# Covering the K43, Y44 and W70 surface of a GIY-YIG domain

The surface covered here mixes positive charge with exposed aromatic rings, and an edge strand runs beside them. It belongs to a GIY-YIG domain-containing protein from Gammaproteobacteria, and the binder is a 66-residue minibinder built from helices. Every structure and every outcome described here was calculated by computer; none was measured in a laboratory.

Target sequence: MTETQQWHLYMIRCHGGELYTGVTTDVERRFKEHQAGGAKAAKYLRGRGPLQLAYHELIGDKRAAHQREWQVKQLSRTQKLQLIAKKEQGSN

Starting binder sequence: SRDRAIVRRFVAEGEYDDAFQLAKNALDRTDSASDKAFFSEVAELIRAYYEAGNGESLLEFVRANQ

Predicted structure:
Amino acid sequence: MTETQQWHLYMIRCHGGELYTGVTTDVERRFKEHQAGGAKAAKYLRGRGPLQLAYHELIGDKRAAHQREWQVKQLSRTQKLQLIAKKEQGSN
Amino acid sequence: SRDRAIVRRFVAEGEYDDAFQLAKNALDRTDSASDKAFFSEVAELIRAYYEAGNGESLLEFVRANQ
């Protein structure tokens, strides 16, 4: 059985402190695309560098990743920061 | 405000994810009640689009606020 691609949720922190949420199969590649600021970068992120990868978590299949992405995008900034802080504490 | 103009452009271009994330971030920082109402409504209409597939209300709202 062919294994399904593994999707991750991530958040990027902009220079001004704004948080951007996305999903991808390769967090490092996607973050570098955003940092480069070209056609592959999200339009929102262009000109908001330097960027920092503030959060990522493995989700699994694509549908679950998009559902999680939507949940996180609904959160307030404070709630997103709580997610980031909780992961830092829990990951040791 | 400048963020309102950028949100309008993102919506017009069909860049709903960029528009949503800008609106949510702008809500945390704006002092203007008018801007708060605009960004809140944009975020809610984009939410409705993704959940119910209704993008026409979003376009109507953004165009009416030019």

On the target, K43 and Y44 formed one patch, while W70, K73, Q74 and R77 lined a helix. The strand residues E18, L19 and Y20 lay between these regions and the binder's helix 2.

That helix did most of the work in the starting model. Binder D18 packed against K43 and Y44, and its side chain hydrogen-bonded to their backbone. F20 sat against W70 and K73, L22 against Y44, and D28 against R77. N25 reached E18, L19 and Y44, while R29 formed a salt bridge with E18. From the binder's helix 1 and the loop after it, F10 covered K43 and Y44, and E13 and E15 both paired with K43. On helix 3, R47, Y50 and E51 met W70.

## The K43 and Y44 patch

Trial 1 combined two substitutions, F10S/E15Q. Predicted affinity decreased sharply, so neither was carried forward. In the running best, still the starting design, F10 laid an aromatic ring over target K43 and Y44, and E15 held a salt bridge to K43. The pair offered a small polar serine and an uncharged glutamine instead, and the model could not place the variant reliably on the target. Losing both the ring and the negative charge may explain the drop, but the trial cannot divide the blame.

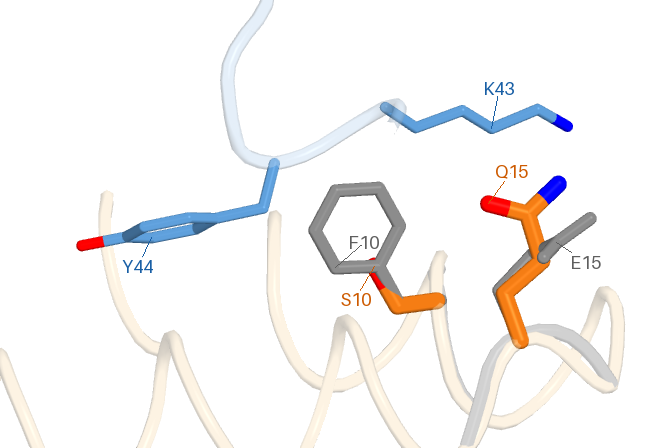
Close-up of F10S/E15Q laid onto the earlier design's pose, with the old side chains in gray, the new ones in orange, and target residues K43 and Y44 in blue. Only one of the repeated predictions is pictured each time, with dashes for its possible hydrogen bonds; the text goes by what most predictions agree on, which may be fewer bonds.

Trial 2 was D18E, on the binder's helix 2. Computed binding went down by a large margin, and D18 stayed. This aspartate had packed on K43 and Y44 while hydrogen-bonding to the backbone of both. Glutamate keeps the negative charge and adds one carbon of length, yet no dependable placement came out. The likely lesson is that this spot was tight, and that charge alone was not enough.

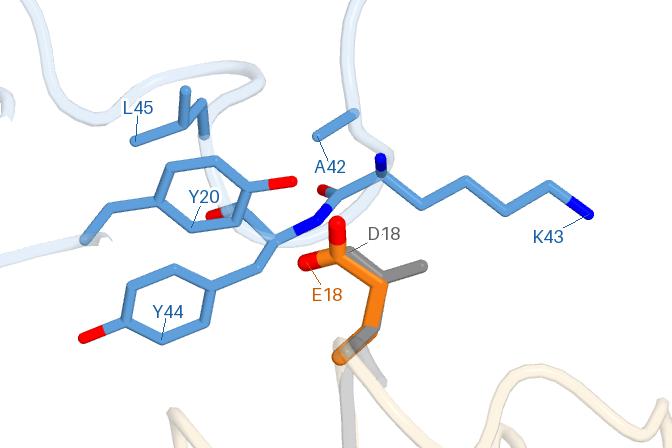
Close-up of D18E laid onto the earlier design's pose, with target residues Y20, A42, K43, Y44 and L45.

## Around W70

Trial 3 moved to the binder's helix 3 with Y50K. This one was predicted to be helpful, and K50 entered the running best. Y50 had packed on target W70, and K50 did the same, so the contact changed in character without disappearing. Lysine probably suited the place because its long chain can lie along an aromatic ring while its charged end stays in water.

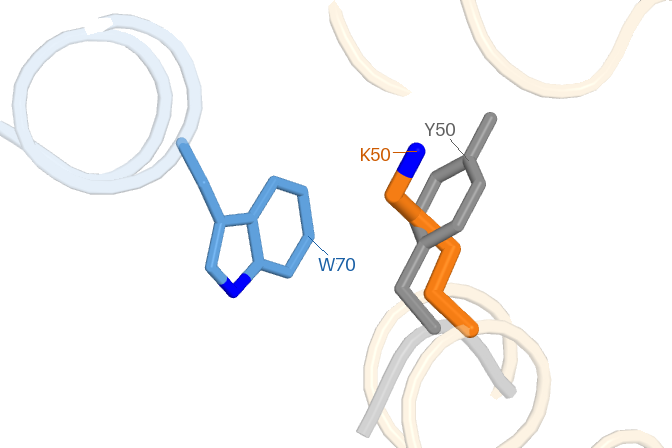
Close-up of Y50K, with target residue W70.

Trial 4 paired F20I/L22F on helix 2. The combination was predicted to be strongly harmful, and both positions went back to F20 and L22. F20 had been packing on W70 and K73, and L22 on Y44. In the variant, neither new side chain could be given a trustworthy position. Isoleucine has no flat ring to set against W70, which may have mattered, but with two substitutions made together the fault could not be assigned to either.

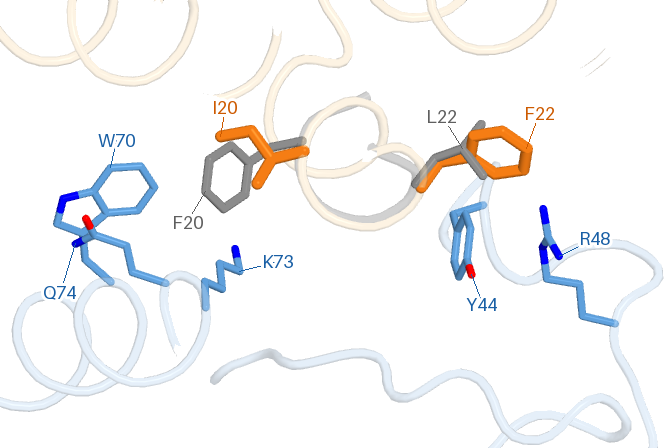
Close-up of F20I/L22F laid onto the earlier design's pose, with target residues Y44, R48, W70, K73 and Q74.

## Charge beside K43 and Y44

Trial 5 tested E15K, in the loop between helices 1 and 2. Predicted affinity fell steeply, and E15 was kept. E15 had both packed on K43 and formed a salt bridge with it. The substitution set a positive side chain against a positive target residue, and the modelled complex lost its definition. Repulsion between like charges is the simplest reading.

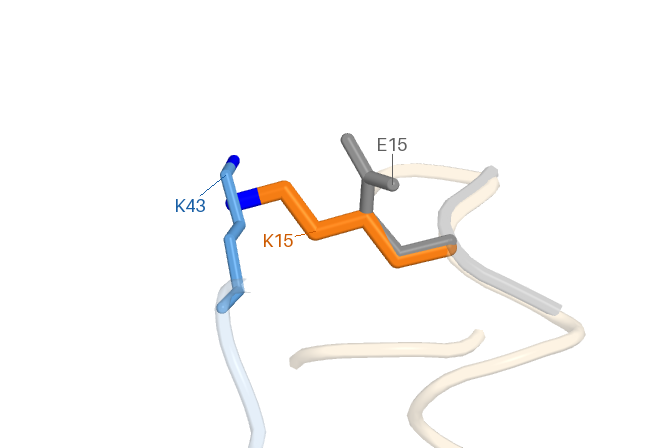
Close-up of E15K laid onto the earlier design's pose, with target residue K43.

Trial 6 was L22R. Again the computed binding went down heavily, and the running best kept L22. The leucine had made a greasy contact with Y44. Arginine is longer and charged, and the prediction gave it no reliable place. A charged group was probably a poor substitute where an oily side chain had packed.

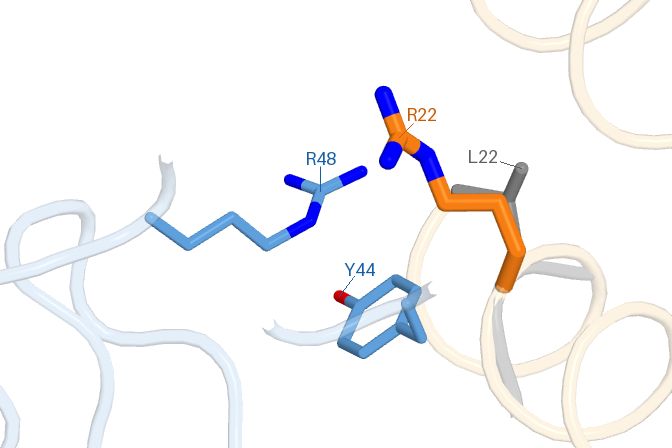
Close-up of L22R laid onto the earlier design's pose, with target residues Y44 and R48.

## Q74, and K43 once more

Trial 7 was K24R, further along helix 2. It was predicted to be harmless but no gain, so K24 remained. K24 had packed on Q74 and hydrogen-bonded to its backbone. R24 kept that hydrogen bond and added one to the backbone of L75, but gave up the packing on Q74. One kind of contact seems to have been traded for another, with the positive charge unchanged.

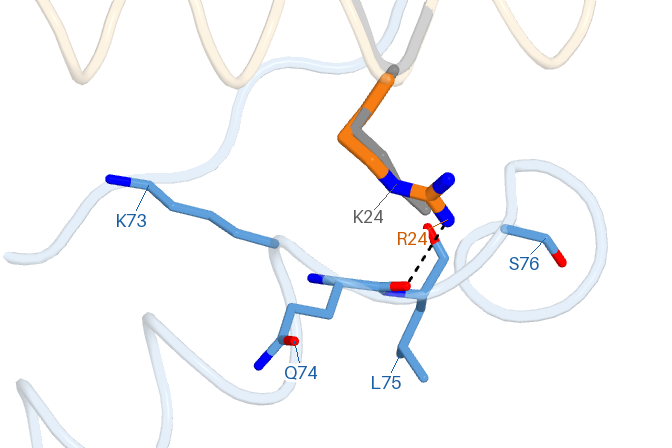
Close-up of K24R, with target residues K73, Q74, L75 and S76.

Trial 8 returned to helix 1 with E13N. Predicted affinity was essentially unchanged, and E13 was retained. The salt bridge between E13 and K43 vanished, and N13 made no lasting contact with the target. Elsewhere F20 gained packing on Q74 and R29 on E18, while D18 lost its packing on K43. Since E15 could also pair with K43, the charge at position 13 may have been partly redundant.

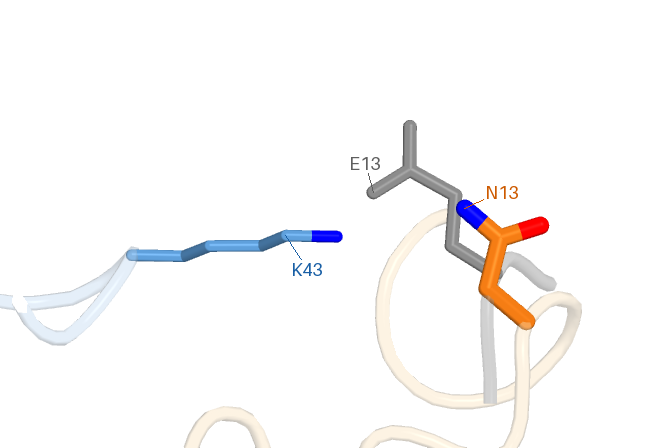
Close-up of E13N, with target residue K43.

Trial 9 came back to position 24 with K24M. Computed binding went up, and M24 joined the running best. The hydrogen bond to the backbone of Q74 was gone, but the packing on Q74 survived, and F20 now packed there too. An uncharged, flexible, oily side chain probably suited this packing role, and the lost hydrogen bond appeared dispensable.

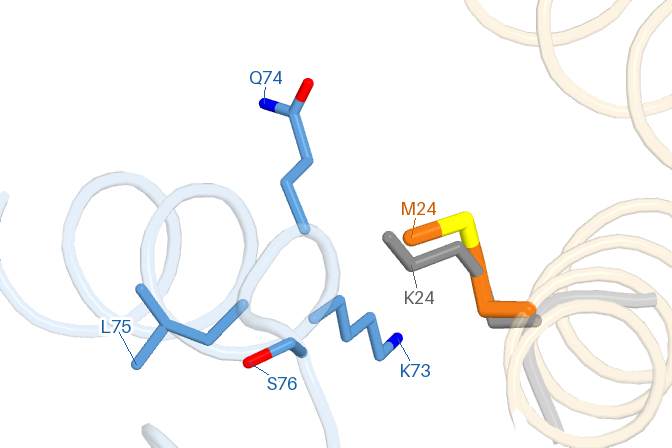
Close-up of K24M, with target residues K73, Q74, L75 and S76.

## Position 10 over K43 and Y44

Trial 10 was F10L. Predicted affinity decreased, and F10 was kept. L10 still packed on K43 but no longer on Y44. Nearby, D18 gained a hydrogen bond to the backbone of K43 and lost its packing on that residue. Leucine is oily but has no ring, so it probably covered the patch less fully than phenylalanine had.

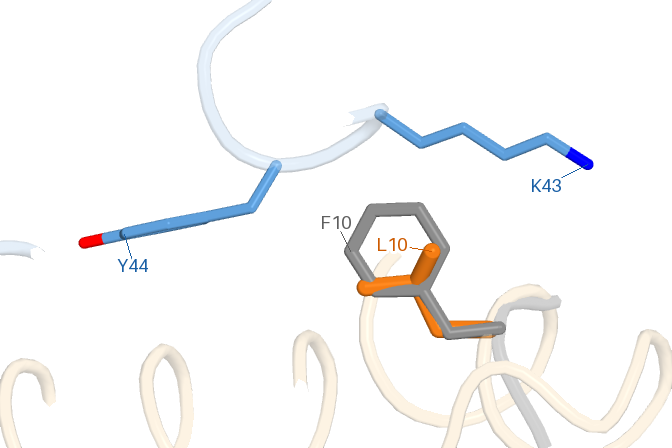
Close-up of F10L, with target residues K43 and Y44.

Trial 11 repeated that change alongside one on helix 3: F10L/D35E. It too was predicted to be harmful, and neither substitution was adopted. L10 again touched K43 without Y44, and D18 shifted as before. Position 35 made no steady target contact with either residue. A new salt bridge between binder D3 and target R48 did not rescue the design, which fits the idea that the lost aromatic contact mattered.

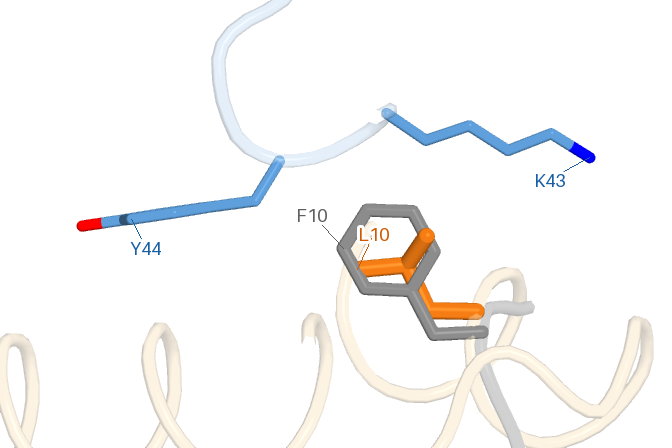
Close-up of F10L in the F10L/D35E variant, with target residues K43 and Y44.

Trial 12 was F10W. The substitution was predicted to be helpful, and W10 was carried forward. It packed on both K43 and Y44, as F10 had, while Q21 lost its packing on T21. Tryptophan's larger aromatic surface may simply have covered the patch better.

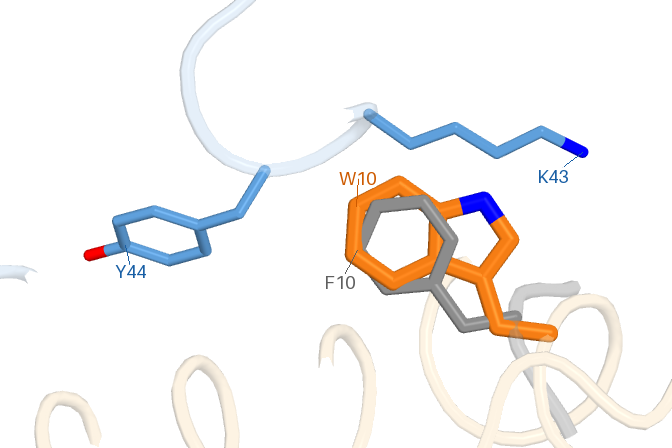
Close-up of F10W, with target residues K43 and Y44.

## Residues behind the contact surface

Trial 13 was Y16F, at the start of helix 2. Computed binding stayed level, and Y16 was retained. Neither side chain held a steady contact with the target. The only chemical difference was a hydroxyl group, which the interface seemed not to need.

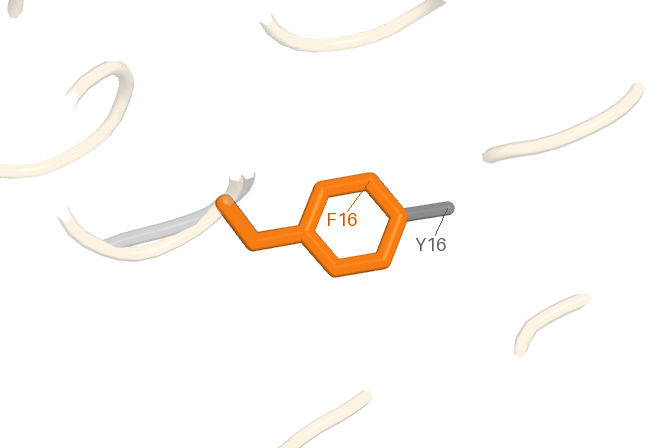
Close-up of Y16F, with no target residue near enough to be drawn.

Trial 14 joined A12L on helix 1 to L58A on helix 4. Predicted affinity dropped by a large margin, and both were discarded. Neither position touched the target before or after, and D28 even gained a hydrogen bond to the backbone of R77. The contacts therefore do not explain the loss. Changing side-chain bulk at two places may have disturbed the binder's own packing, but the trial cannot say which change was responsible.

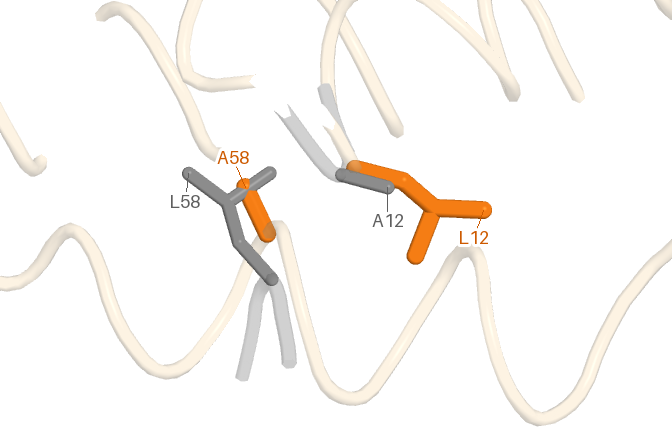
Close-up of A12L/L58A, with no target residue near enough to be drawn.

Trial 15 was S57G, also on helix 4. It was predicted to be helpful, and G57 was kept. Neither serine nor glycine contacted the target, and no other contact changed, so the interface offers no reason for the gain.

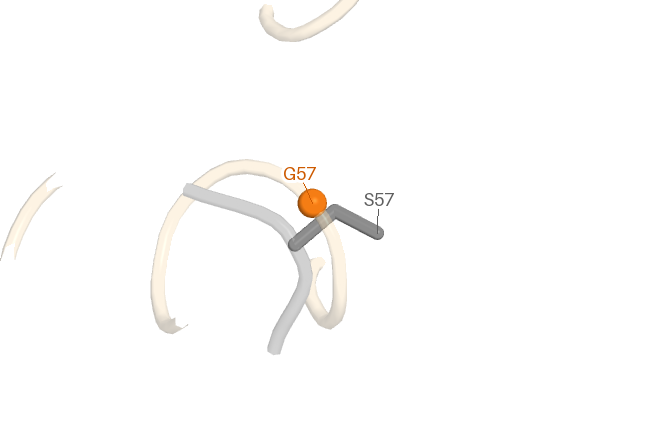
Close-up of S57G, with no target residue near enough to be drawn.

## Helix 2 against Y44 and R77

Trial 16 changed two neighbors, Q21T/L22F. Computed binding went up, and both entered the running best. Q21 had packed on Y20 and K73 and hydrogen-bonded to the backbone of T21; binder T21 packed on Y44 instead. F22 kept the contact with Y44 that L22 had made. N25 also gained packing on Y44, and E51 a hydrogen bond to Q74, while D18 lost its packing on Y44 and R29 its packing on E18. D17 was no longer close to the like-charged E69. More oily contact around Y44 is a plausible source of the gain, though it belongs to the pair.

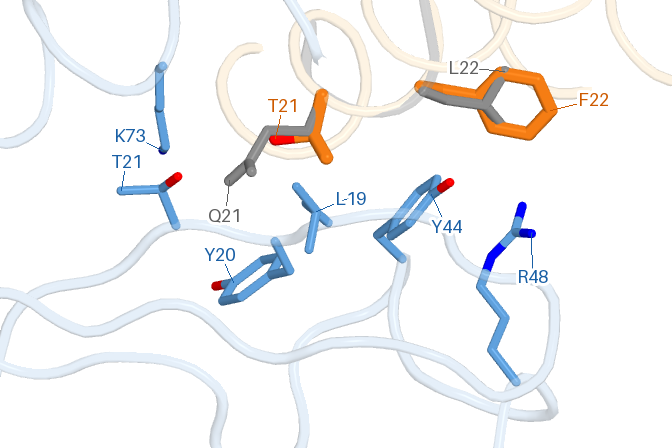
Close-up of Q21T/L22F, with target residues L19, Y20, T21, Y44, R48 and K73.

Trial 17 was D28P. Predicted affinity collapsed, and D28 stayed. The aspartate had packed on R77; with proline, the model found no pose it could trust. Proline fits poorly inside a helix and also removes the negative charge facing R77. Disruption of helix 2 is the likelier cause.

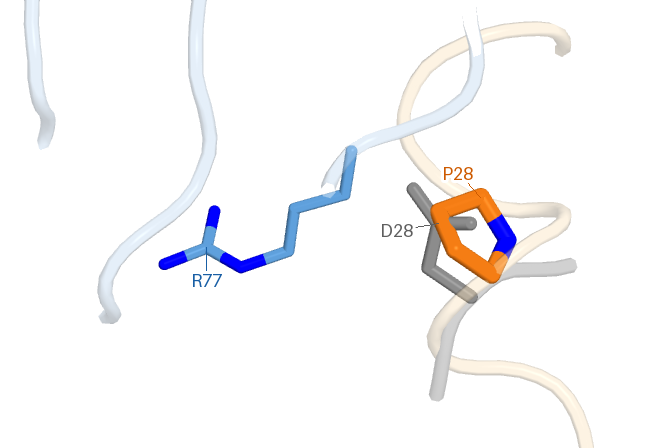
Close-up of D28P laid onto the earlier design's pose, with target residue R77.

Trial 18 was D18V. It was predicted to be severely harmful, and D18 was retained. D18 had packed on K43 and hydrogen-bonded to the backbone of Y44. V18 packed on Y44 but could not replace that hydrogen bond, and E13's salt bridge with K43 and N25's packing on Y44 disappeared as well. Valine has no polar group to offer here, which probably cost the most.

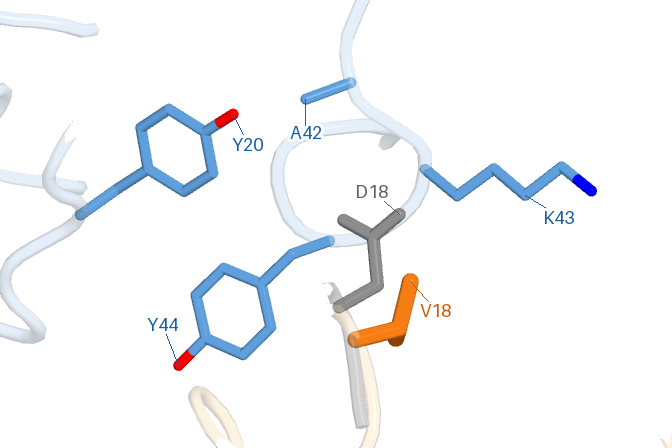
Close-up of D18V laid onto the earlier design's pose, with target residues Y20, A42, K43 and Y44.

Trial 19 was E13D. Predicted affinity held about steady, and E13 remained in place. Aspartate kept the charge but is shorter, and its salt bridge with K43 was lost. As with asparagine, losing this contact made little predicted difference.

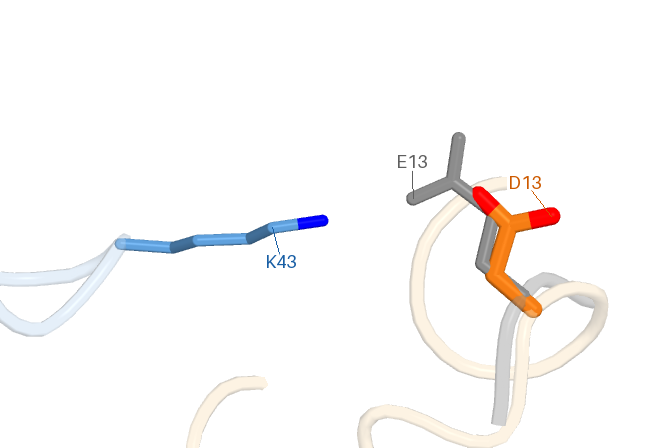
Close-up of E13D, with target residue K43.

## The design that emerged

The overall best was the running best after trial 16, carrying F10W/Q21T/L22F/K24M/Y50K/S57G. Its predicted affinity was far higher than that of the starting design, and its modelled interface was well defined.

Final binder sequence: SRDRAIVRRWVAEGEYDDAFTFAMNALDRTDSASDKAFFSEVAELIRAYKEAGNGEGLLEFVRANQ

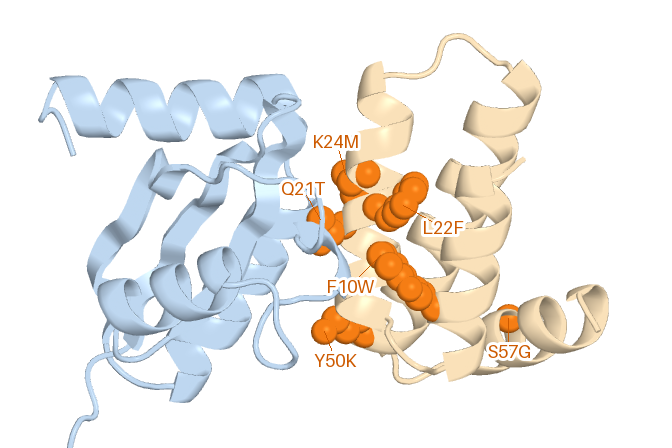
The whole final complex, with the target in pale blue, the binder in pale orange, and the side chains that differ from the start as orange spheres.

## What this target wants from a binder

The predictions favor a broad aromatic side chain at position 10, over target K43 and Y44: tryptophan did better than phenylalanine, and leucine did worse. Beside it, position 15 should probably stay acidic to meet K43. Lysine there was strongly unfavorable, while glutamine failed only in company with F10S. The acid at position 13 looked optional.

Position 18 was the most exacting. It favored aspartate, and neither a longer acid nor an oily valine would do. Position 22 wants an oily side chain against Y44, not a charged one. Phenylalanine succeeded there beside T21 but failed beside I20, so its own value remains unsettled. Keeping F20 against W70, K73 and Q74 seems prudent, though it was never tested alone.

At position 24, an oily methionine against Q74 was favored over lysine or arginine. Against W70, position 50 favored lysine over tyrosine. Proline should be kept out of position 28, where helix 2 passes R77.

Finally, residues that never touch the target still deserve care. G57 helped and A12L/L58A hurt, both in prediction and both without an explanation in the contacts.